A nanobody against a cyclophilin-like domain

A tryptophan on a β-strand was the most distinctive residue of the site, offering its broad indole ring to the nanobody's CDR3 loop. It belonged to the target, a cyclophilin TM1367-like domain-containing protein from a Gammaproteobacteria bacterium. All structures and changes in binding described here were computed by a model that judged predicted interfaces, and none was measured.

Target sequence: MKTLILKIGPISLVAELLDTPTAKEILKHVPFTSSVNTWGDEVYFDTPINVSKETNAKDIVEAGELAFWVEGSCIAIGFGPTPISQGNEIRLAAKTNIWGQSLTDVKLLSKAKDGDPVSVEIYDDSVHSD

Starting nanobody: QVQLQESGGGLVQAGGSLRLSCAASGRTFSDYNMGWFRQAPGKEREFVAAIKRRNGNTKYVDSVKGRFTISRDNSKNTVYLEMNSLKPEDTAVYYCGAALKLIFLFVEGDPDAYWGQGTQVTVSS

Predicted starting complex, target first:
């Protein structure tokens, strides 16, 4: 199973990829850089990735799910309510492809700010063992 | 604020072509992400195409890929939608949208999204 590290401003998320078309396409374009956009308790950033919307795309996500906003070609990560959420749900602006799961607590993303640098890289577990 | 006015709609036979234009006024056009959306009678508004401000990257809904082309001319404050190989299913009112962040176009009633009044496209079989 491939894992990525998403460096988002002051935060690093270790991400586990699901077996989906979106995850495979993301992996083909790694490494790449971007910059943070915020929208309520959501961080999203531009990517060079183009994919089609998957039949199981959803707009209400669970904390830790890594989403892809097809119309914006953005990775999107909700960590709490957005401006259109009801209650504590994490509601994104569109149905999104879920492509991965964060192994790192996504609530840390509250520290990221618009314009912060982003990098998406292969996480080499061999560097961190022993 | 920005004001938007679409033009170029009309009646066309299936297989035909139309070019929609959206003229922008008010604020600096080059700062905006631009998009085309459409709404057929009895249906929800549907994303058609977008062109991003920063890198000019384009995105299309799958049903129009290869047939429609979005472009922009910042010197004329205008965004275009070239529609080829038109089908009856393309019949709709086409709306031009502008926003500093593209996400605002996807939120109904967002105060930071600006919309034109729409132009009717009718494709007869």
């Amino acid at each position: 199973m491939k894992t990525l590290i998403l460096k988002i401003g002051p935060i690093s998320l270790v991400a586990e990829l699901l077996d989906t078309p979106t995850a495979k396409e993301i992996l083909k374009h790694v490494p790449f850089t971007s910059s943070v956009n915020t929208w309520g308790d959501e961080v999203y950033f531009d990517t060079p990735i183009n994919v089609s919307k998957e039949t199981n795309a959803k707009d209400i996500v669970e904390a830790g799910e890594l989403a892809f906003w097809v119309e914006g070609s953005c990775i999107a990560i909700g960590f709490g309510p957005t401006p259109i959420s009801q209650g504590n749900e994490i509601r994104l602006a569109a149905k999104t492809n879920i492509w991965g799961q964060s192994l790192t607590d996504v609530k840390l993303l509250s520290k990221a700010k618009d314009g912060d640098p982003v990098s998406v890289e292969i996480y080499d577990d061999s560097v961190h063992s022993d | 604020q920005v004001q938007l006015q679409e033009s170029g709609g009309g009646l066309v036979q299936a297989g035909g072509s139309l070019r929609l234009s959206c003229a922008a006024s008010g604020r600096t056009f080059s700062d905006y992400n631009m998009g085309w959306f459409r709404q057929a009678p009895g249906k929800e508004r549907e994303f058609v195409a977008a062109i991003k401000r920063r890198n000019g990257n384009t995105k299309y809904v799958d049903s129009v890929k290869g047939r429609f082309t979005i472009s922009r001319d910042n010197s004329k404050n205008t965004v275009y939608l070239e529609m080829n190989s038109l089908k009856p299913e393309d019949t709709a009112v086409y709306y031009c949208g502008a926003a500093l962040k593209l996400i605002f176009l996807f939120v109904e009633g967002d105060p930071d999204a600006y919309w034109g009044q729409g132009t009717q496209v009718t494709v007869s079989s």

Residues were numbered sequentially along each chain, without an antibody scheme. The tryptophan, Trp69, formed an aromatic patch with the target's Trp39 and Tyr44, bordered by the acidic Asp46, Glu71 and Asp114. Each mutant was built on, and compared with, the best design so far, called the reference.

The first mutant, Lys52Ile + Lys101Tyr, was expected to reduce affinity greatly. Lys52 in CDR2 had formed a salt bridge with the target's Asp46 and a hydrogen bond to its Gly72 backbone, while Lys101 in CDR3 had paired with Asp114 and bonded to the Thr38 backbone. The mutant could not be placed reliably. Losing both positive charges was a plausible cause, though the edits could not be judged separately.

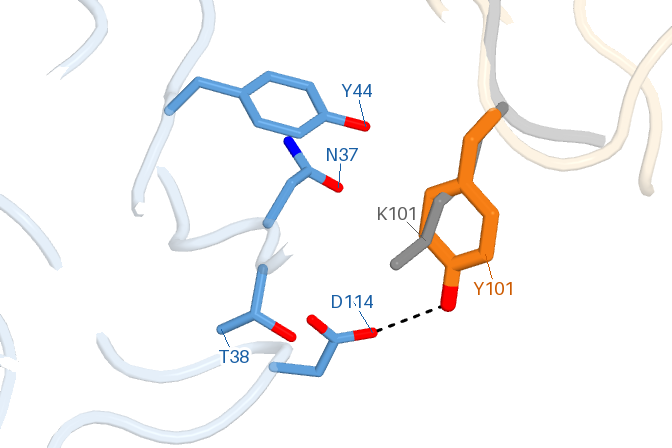
Lys101Tyr with target Asn37, Thr38, Tyr44 and Asp114; in the close-ups the old side chain is gray, the new one orange and the target's residues blue. In every panel, a dashed line is a polar contact in that particular model; the text counts only contacts that most of the models share.

Phe106Trp was inferior by the score. This CDR3 phenylalanine lay against the target's Trp69 and Glu71, and tryptophan kept the same partners. The contacts did not explain the decline, although the larger ring may have fitted less comfortably.

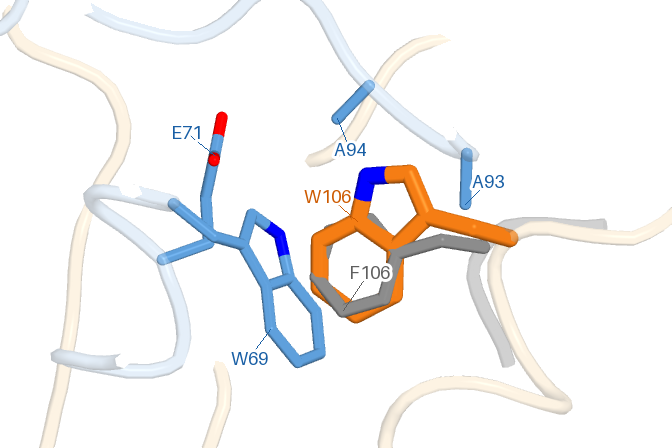
Phe106Trp with target Trp69, Glu71, Ala93 and Ala94.

With Leu102His + Phe106Tyr, the nanobody was far less likely to bind, by the model. Both original CDR3 side chains had rested on the target's Trp69, and no dependable binding mode remained. Each edit added polarity to a nonpolar contact, so either might have been responsible.

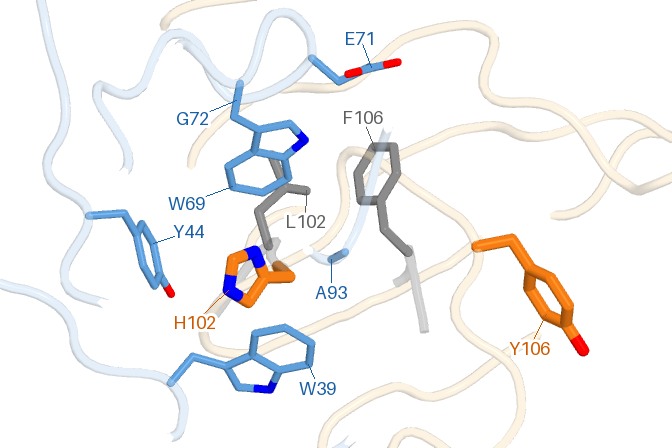
Leu102His + Phe106Tyr, laid onto the earlier design's pose, with target Trp39, Tyr44, Trp69, Glu71, Gly72 and Ala93.

Phe106His was expected to lower affinity sharply. The packing against the target's Trp69 and Glu71 gave way to an uncertain placement. Histidine is flat and aromatic but smaller and more polar than phenylalanine, which suggested that a ring alone was insufficient.

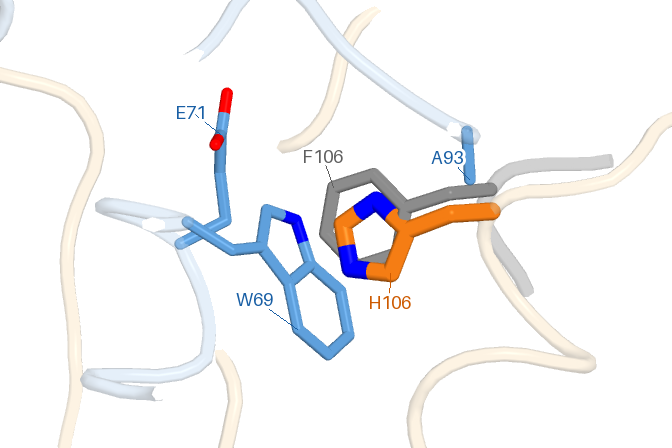
Phe106His with target Trp69, Glu71 and Ala93.

On its own, Phe106Tyr proved far inferior by the score. Adding just a hydroxyl to the ring that met the target's Trp69 and Glu71 left the complex without a trustworthy geometry, perhaps because the group lacked room or a bonding partner. This edit could therefore account for the earlier double mutant, leaving the effect of Leu102His unknown.

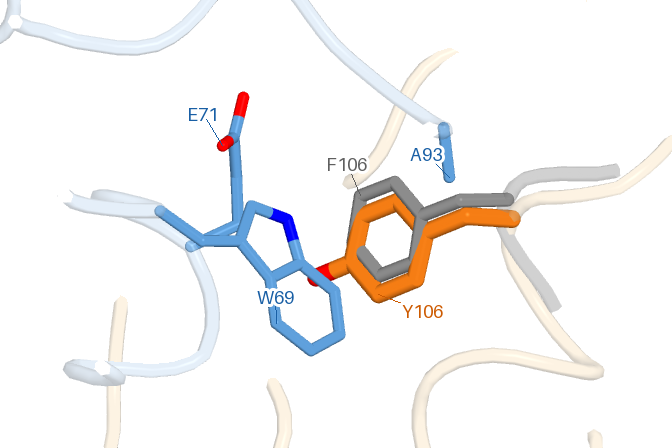
Phe106Tyr with target Trp69, Glu71 and Ala93.

Phe106Arg made binding much less likely, by the model. Arginine can in principle stack on tryptophan and pair with glutamate, yet no convincing arrangement replaced the phenylalanine's contacts with the target's Trp69 and Glu71. A nearby acid apparently did not make this a place for positive charge.

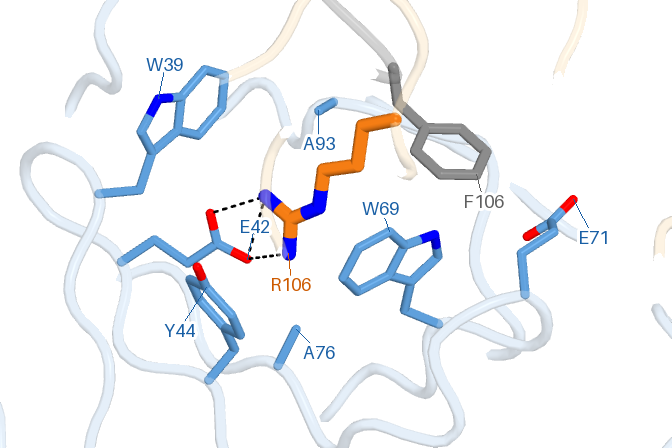
Phe106Arg with target Trp39, Glu42, Tyr44, Trp69, Glu71, Ala76 and Ala93.

A large loss of affinity was expected for Val107Leu. The valine, also in CDR3, had packed against the target's Trp39, whereas the leucine mutant had no well-defined position on the target. As both residues are hydrophobic, the extra length or the lost β-branch was the likelier cause.

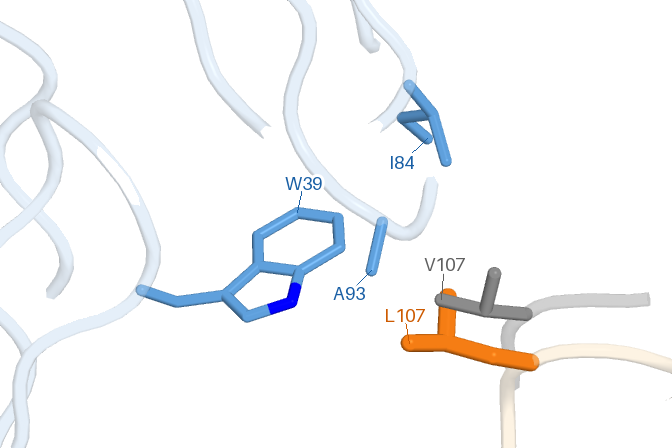
Val107Leu with target Trp39, Ile84 and Ala93.

Ile103Leu was expected to enhance affinity. Both side chains at this CDR3 position nestled among the target's Trp39, Tyr44, Trp69 and Ala93, and elsewhere the binder's Lys101 lost its hydrogen bond to the Thr38 backbone. These contacts did not explain the gain, but moving the branch outward may have suited the aromatic pocket. This mutant became the reference.

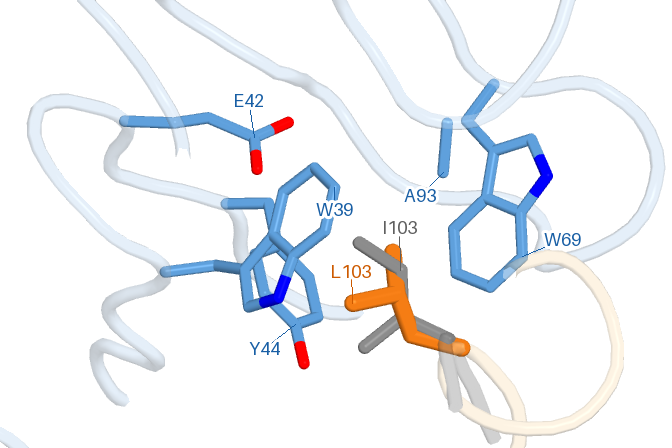
Ile103Leu with target Trp39, Glu42, Tyr44, Trp69 and Ala93.

Against the new reference, Phe106Met was markedly inferior by the score. Methionine preserved hydrophobicity, but the model could no longer settle on a complex. The contact with the target's Trp69 and Glu71 seemed to need a rigid, flat surface as well.

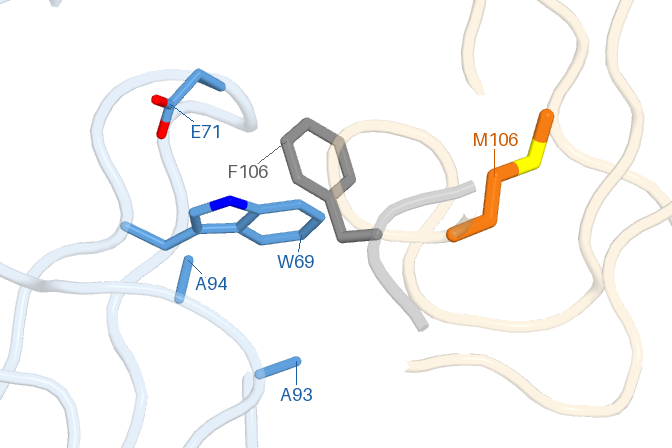
Phe106Met with target Trp69, Glu71, Ala93 and Ala94.

The Leu102Arg mutant was much less likely to bind, by the model. Leucine had covered part of the target's Trp69, and with arginine the docking became unreliable. A long, charged side chain was probably a poor substitute at this nonpolar contact.

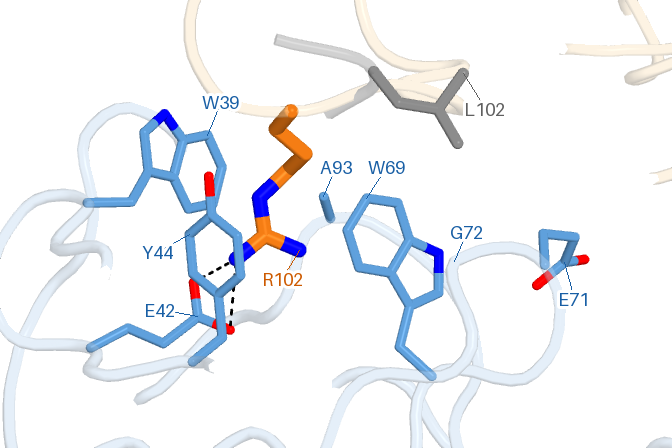
Leu102Arg with target Trp39, Glu42, Tyr44, Trp69, Glu71, Gly72 and Ala93.

Lys59Glu + Val107Leu was expected to reduce affinity severely. In the reference, Lys59 of CDR2 hydrogen-bonded to the target's Asn50 and Val70 backbone and leaned on Glu71, while Val107 met Trp39. No credible complex emerged. Glutamate might have been repelled by Glu71, but Val107Leu had already been very damaging alone, so the charge reversal could not be assessed.

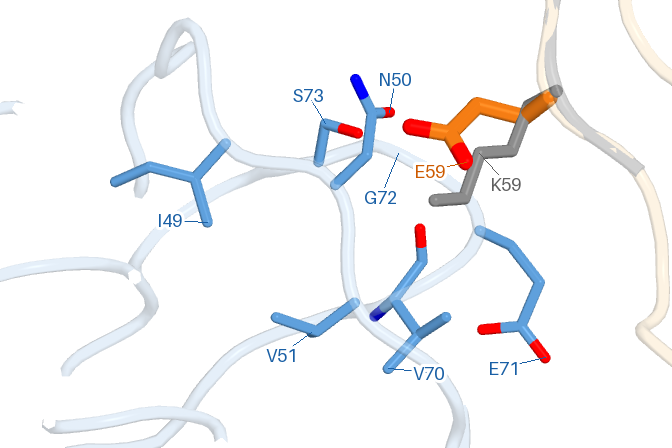
Lys59Glu, laid onto the earlier design's pose, with target Ile49, Asn50, Val51, Val70, Glu71, Gly72 and Ser73.

Phe106Gly ranked as far inferior by the score. It removed the side chain that had lain on the target's Trp69 and Glu71, and the nanobody's placement became doubtful. Lost packing and a more flexible loop could both have contributed.

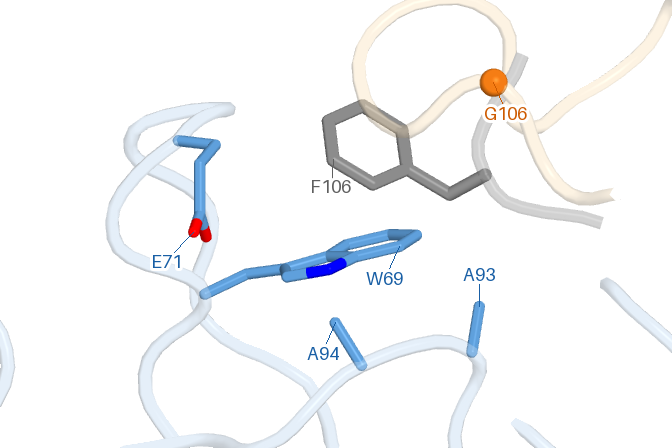
Phe106Gly with target Trp69, Glu71, Ala93 and Ala94.

Phe29Val made the nanobody more likely to bind, by the model. Neither residue at this CDR1 position kept a lasting contact with the target, so the contacts offered no explanation. An indirect effect on loop conformation was possible. The edit joined Ile103Leu in the reference.

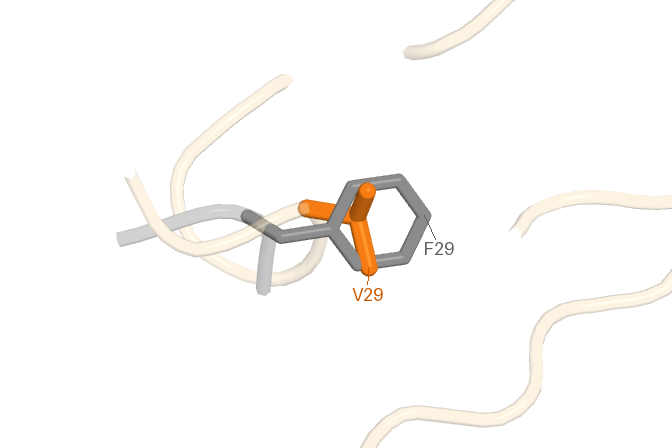
Phe29Val, with no target residue close enough to be drawn.

For Arg53Trp, affinity was expected to fall steeply. Arg53 in CDR2 had no persistent partner on the target, yet the mutant could not be docked with confidence. No lost contact accounted for this, although the bulky indole may have disturbed the loop carrying Lys52.

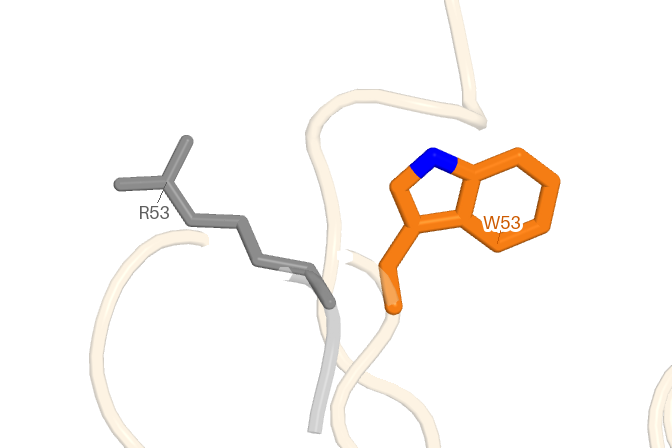
Arg53Trp, laid onto the earlier design's pose, with no target residue close enough to be drawn.

Lys52Glu + Leu103Met was inferior by the score. Glutamate gave up the lysine's salt bridge to the target's Asp46 and its bond to the Gly72 backbone, and found no stable partner. Methionine retained the leucine's contacts with Trp39, Tyr44, Trp69 and Ala93. Placing an acid near Asp46 seemed the more probable cause, but neither edit was tested alone.

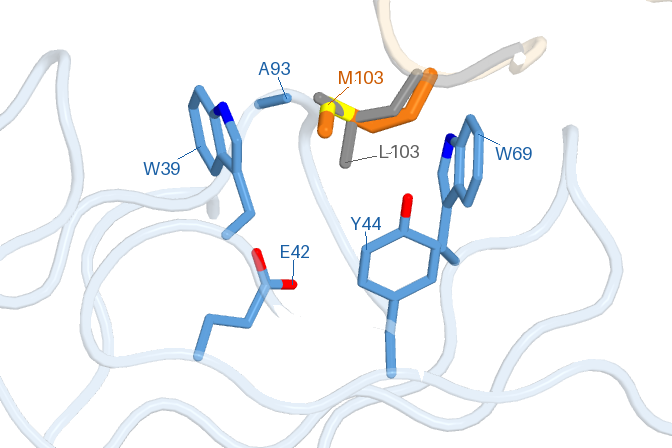
Leu103Met with target Trp39, Glu42, Tyr44, Trp69 and Ala93.

Lys59Asn + Phe104Tyr was expected to enhance affinity. In this reference, Lys59 hydrogen-bonded to the target's Asn50 and Ser73. Asparagine lost the bond to Asn50, kept one to Ser73, bonded to the backbone of Val70 and Glu71, and packed against Glu71. In CDR3, Phe104 had only grazed the target's Trp39, and tyrosine made no consistent contact. The short amide plausibly suited the exposed backbone, though the gain could be credited only to the pair. Both edits were carried forward.

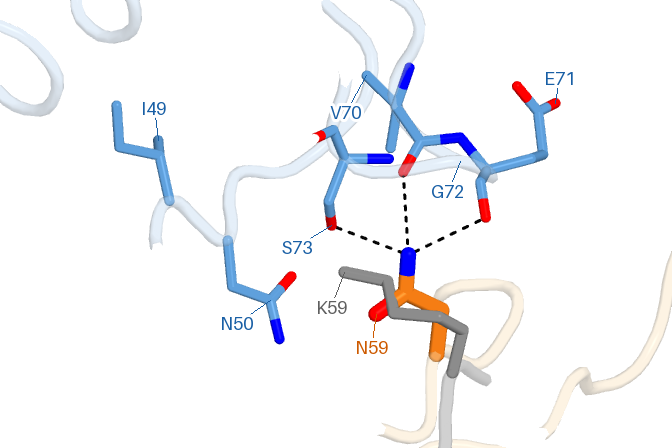
Lys59Asn with target Ile49, Asn50, Val70, Glu71, Gly72 and Ser73.

Val107Asp left the nanobody far less likely to bind, by the model. Valine's packing on the target's Trp39 disappeared, and aspartate formed nothing lasting in its place. A carboxylate was presumably ill suited to the indole surface. Together with Val107Leu, this suggested that both shape and nonpolar character mattered here.

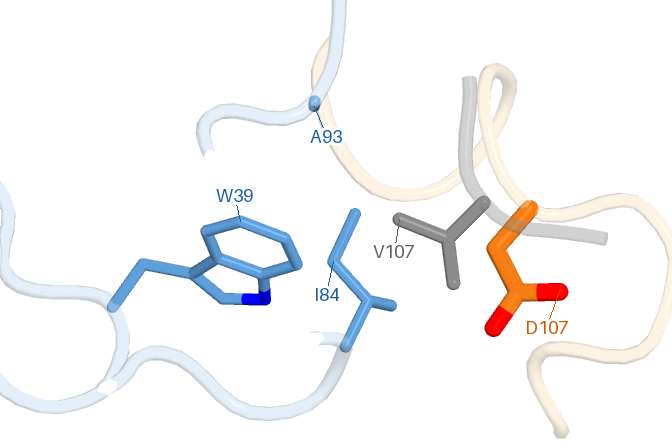
Val107Asp with target Trp39, Ile84 and Ala93.

The best design overall thus combined Phe29Val + Lys59Asn + Ile103Leu + Phe104Tyr. It was far superior to the starting nanobody by the score, and its interface was predicted with confidence.

Final nanobody: QVQLQESGGGLVQAGGSLRLSCAASGRTVSDYNMGWFRQAPGKEREFVAAIKRRNGNTNYVDSVKGRFTISRDNSKNTVYLEMNSLKPEDTAVYYCGAALKLLYLFVEGDPDAYWGQGTQVTVSS

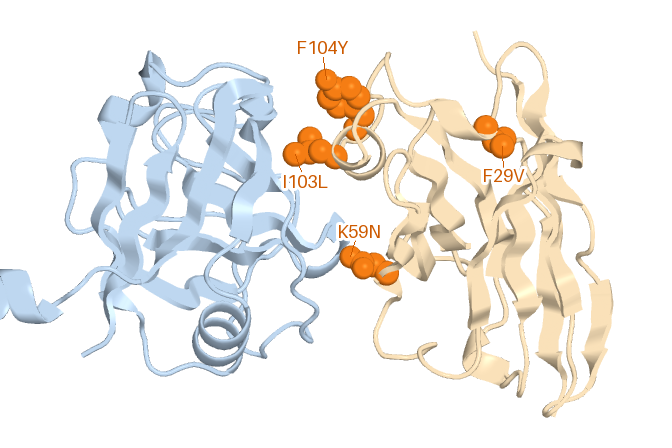
The whole final complex, with the target pale blue, the binder pale orange and the side chains that differ from the start as orange spheres.

The predictions favored a closely fitted, nonpolar CDR3 over the target's aromatic patch. In the binder, this meant leucine at 102 on Trp69, leucine rather than isoleucine at 103 among Trp39, Tyr44, Trp69 and Ala93, phenylalanine at 106 against Trp69 and Glu71, and a compact valine at 107 on Trp39. Every replacement tried at 106 was disfavored, tryptophan least severely.

Around this core, the predictions favored polar partners: the binder's Lys52 for the target's Asp46 and Gly72 backbone, Lys101 for Asp114, and Asn59 for Ser73 and the backbone of Val70 and Glu71, although these positions were only ever changed alongside other edits. The framework residues Phe47 and Asp62 met the target's Glu71 and Ser52, respectively, and were never varied. Away from the interface, valine was preferred to phenylalanine at 29. The changes to avoid, by the model, were charge at 102, 106 or 107, added polarity or loss of the ring at 106, a longer side chain at 107, tryptophan at 53, and probably removal of the lysines facing the target's aspartates.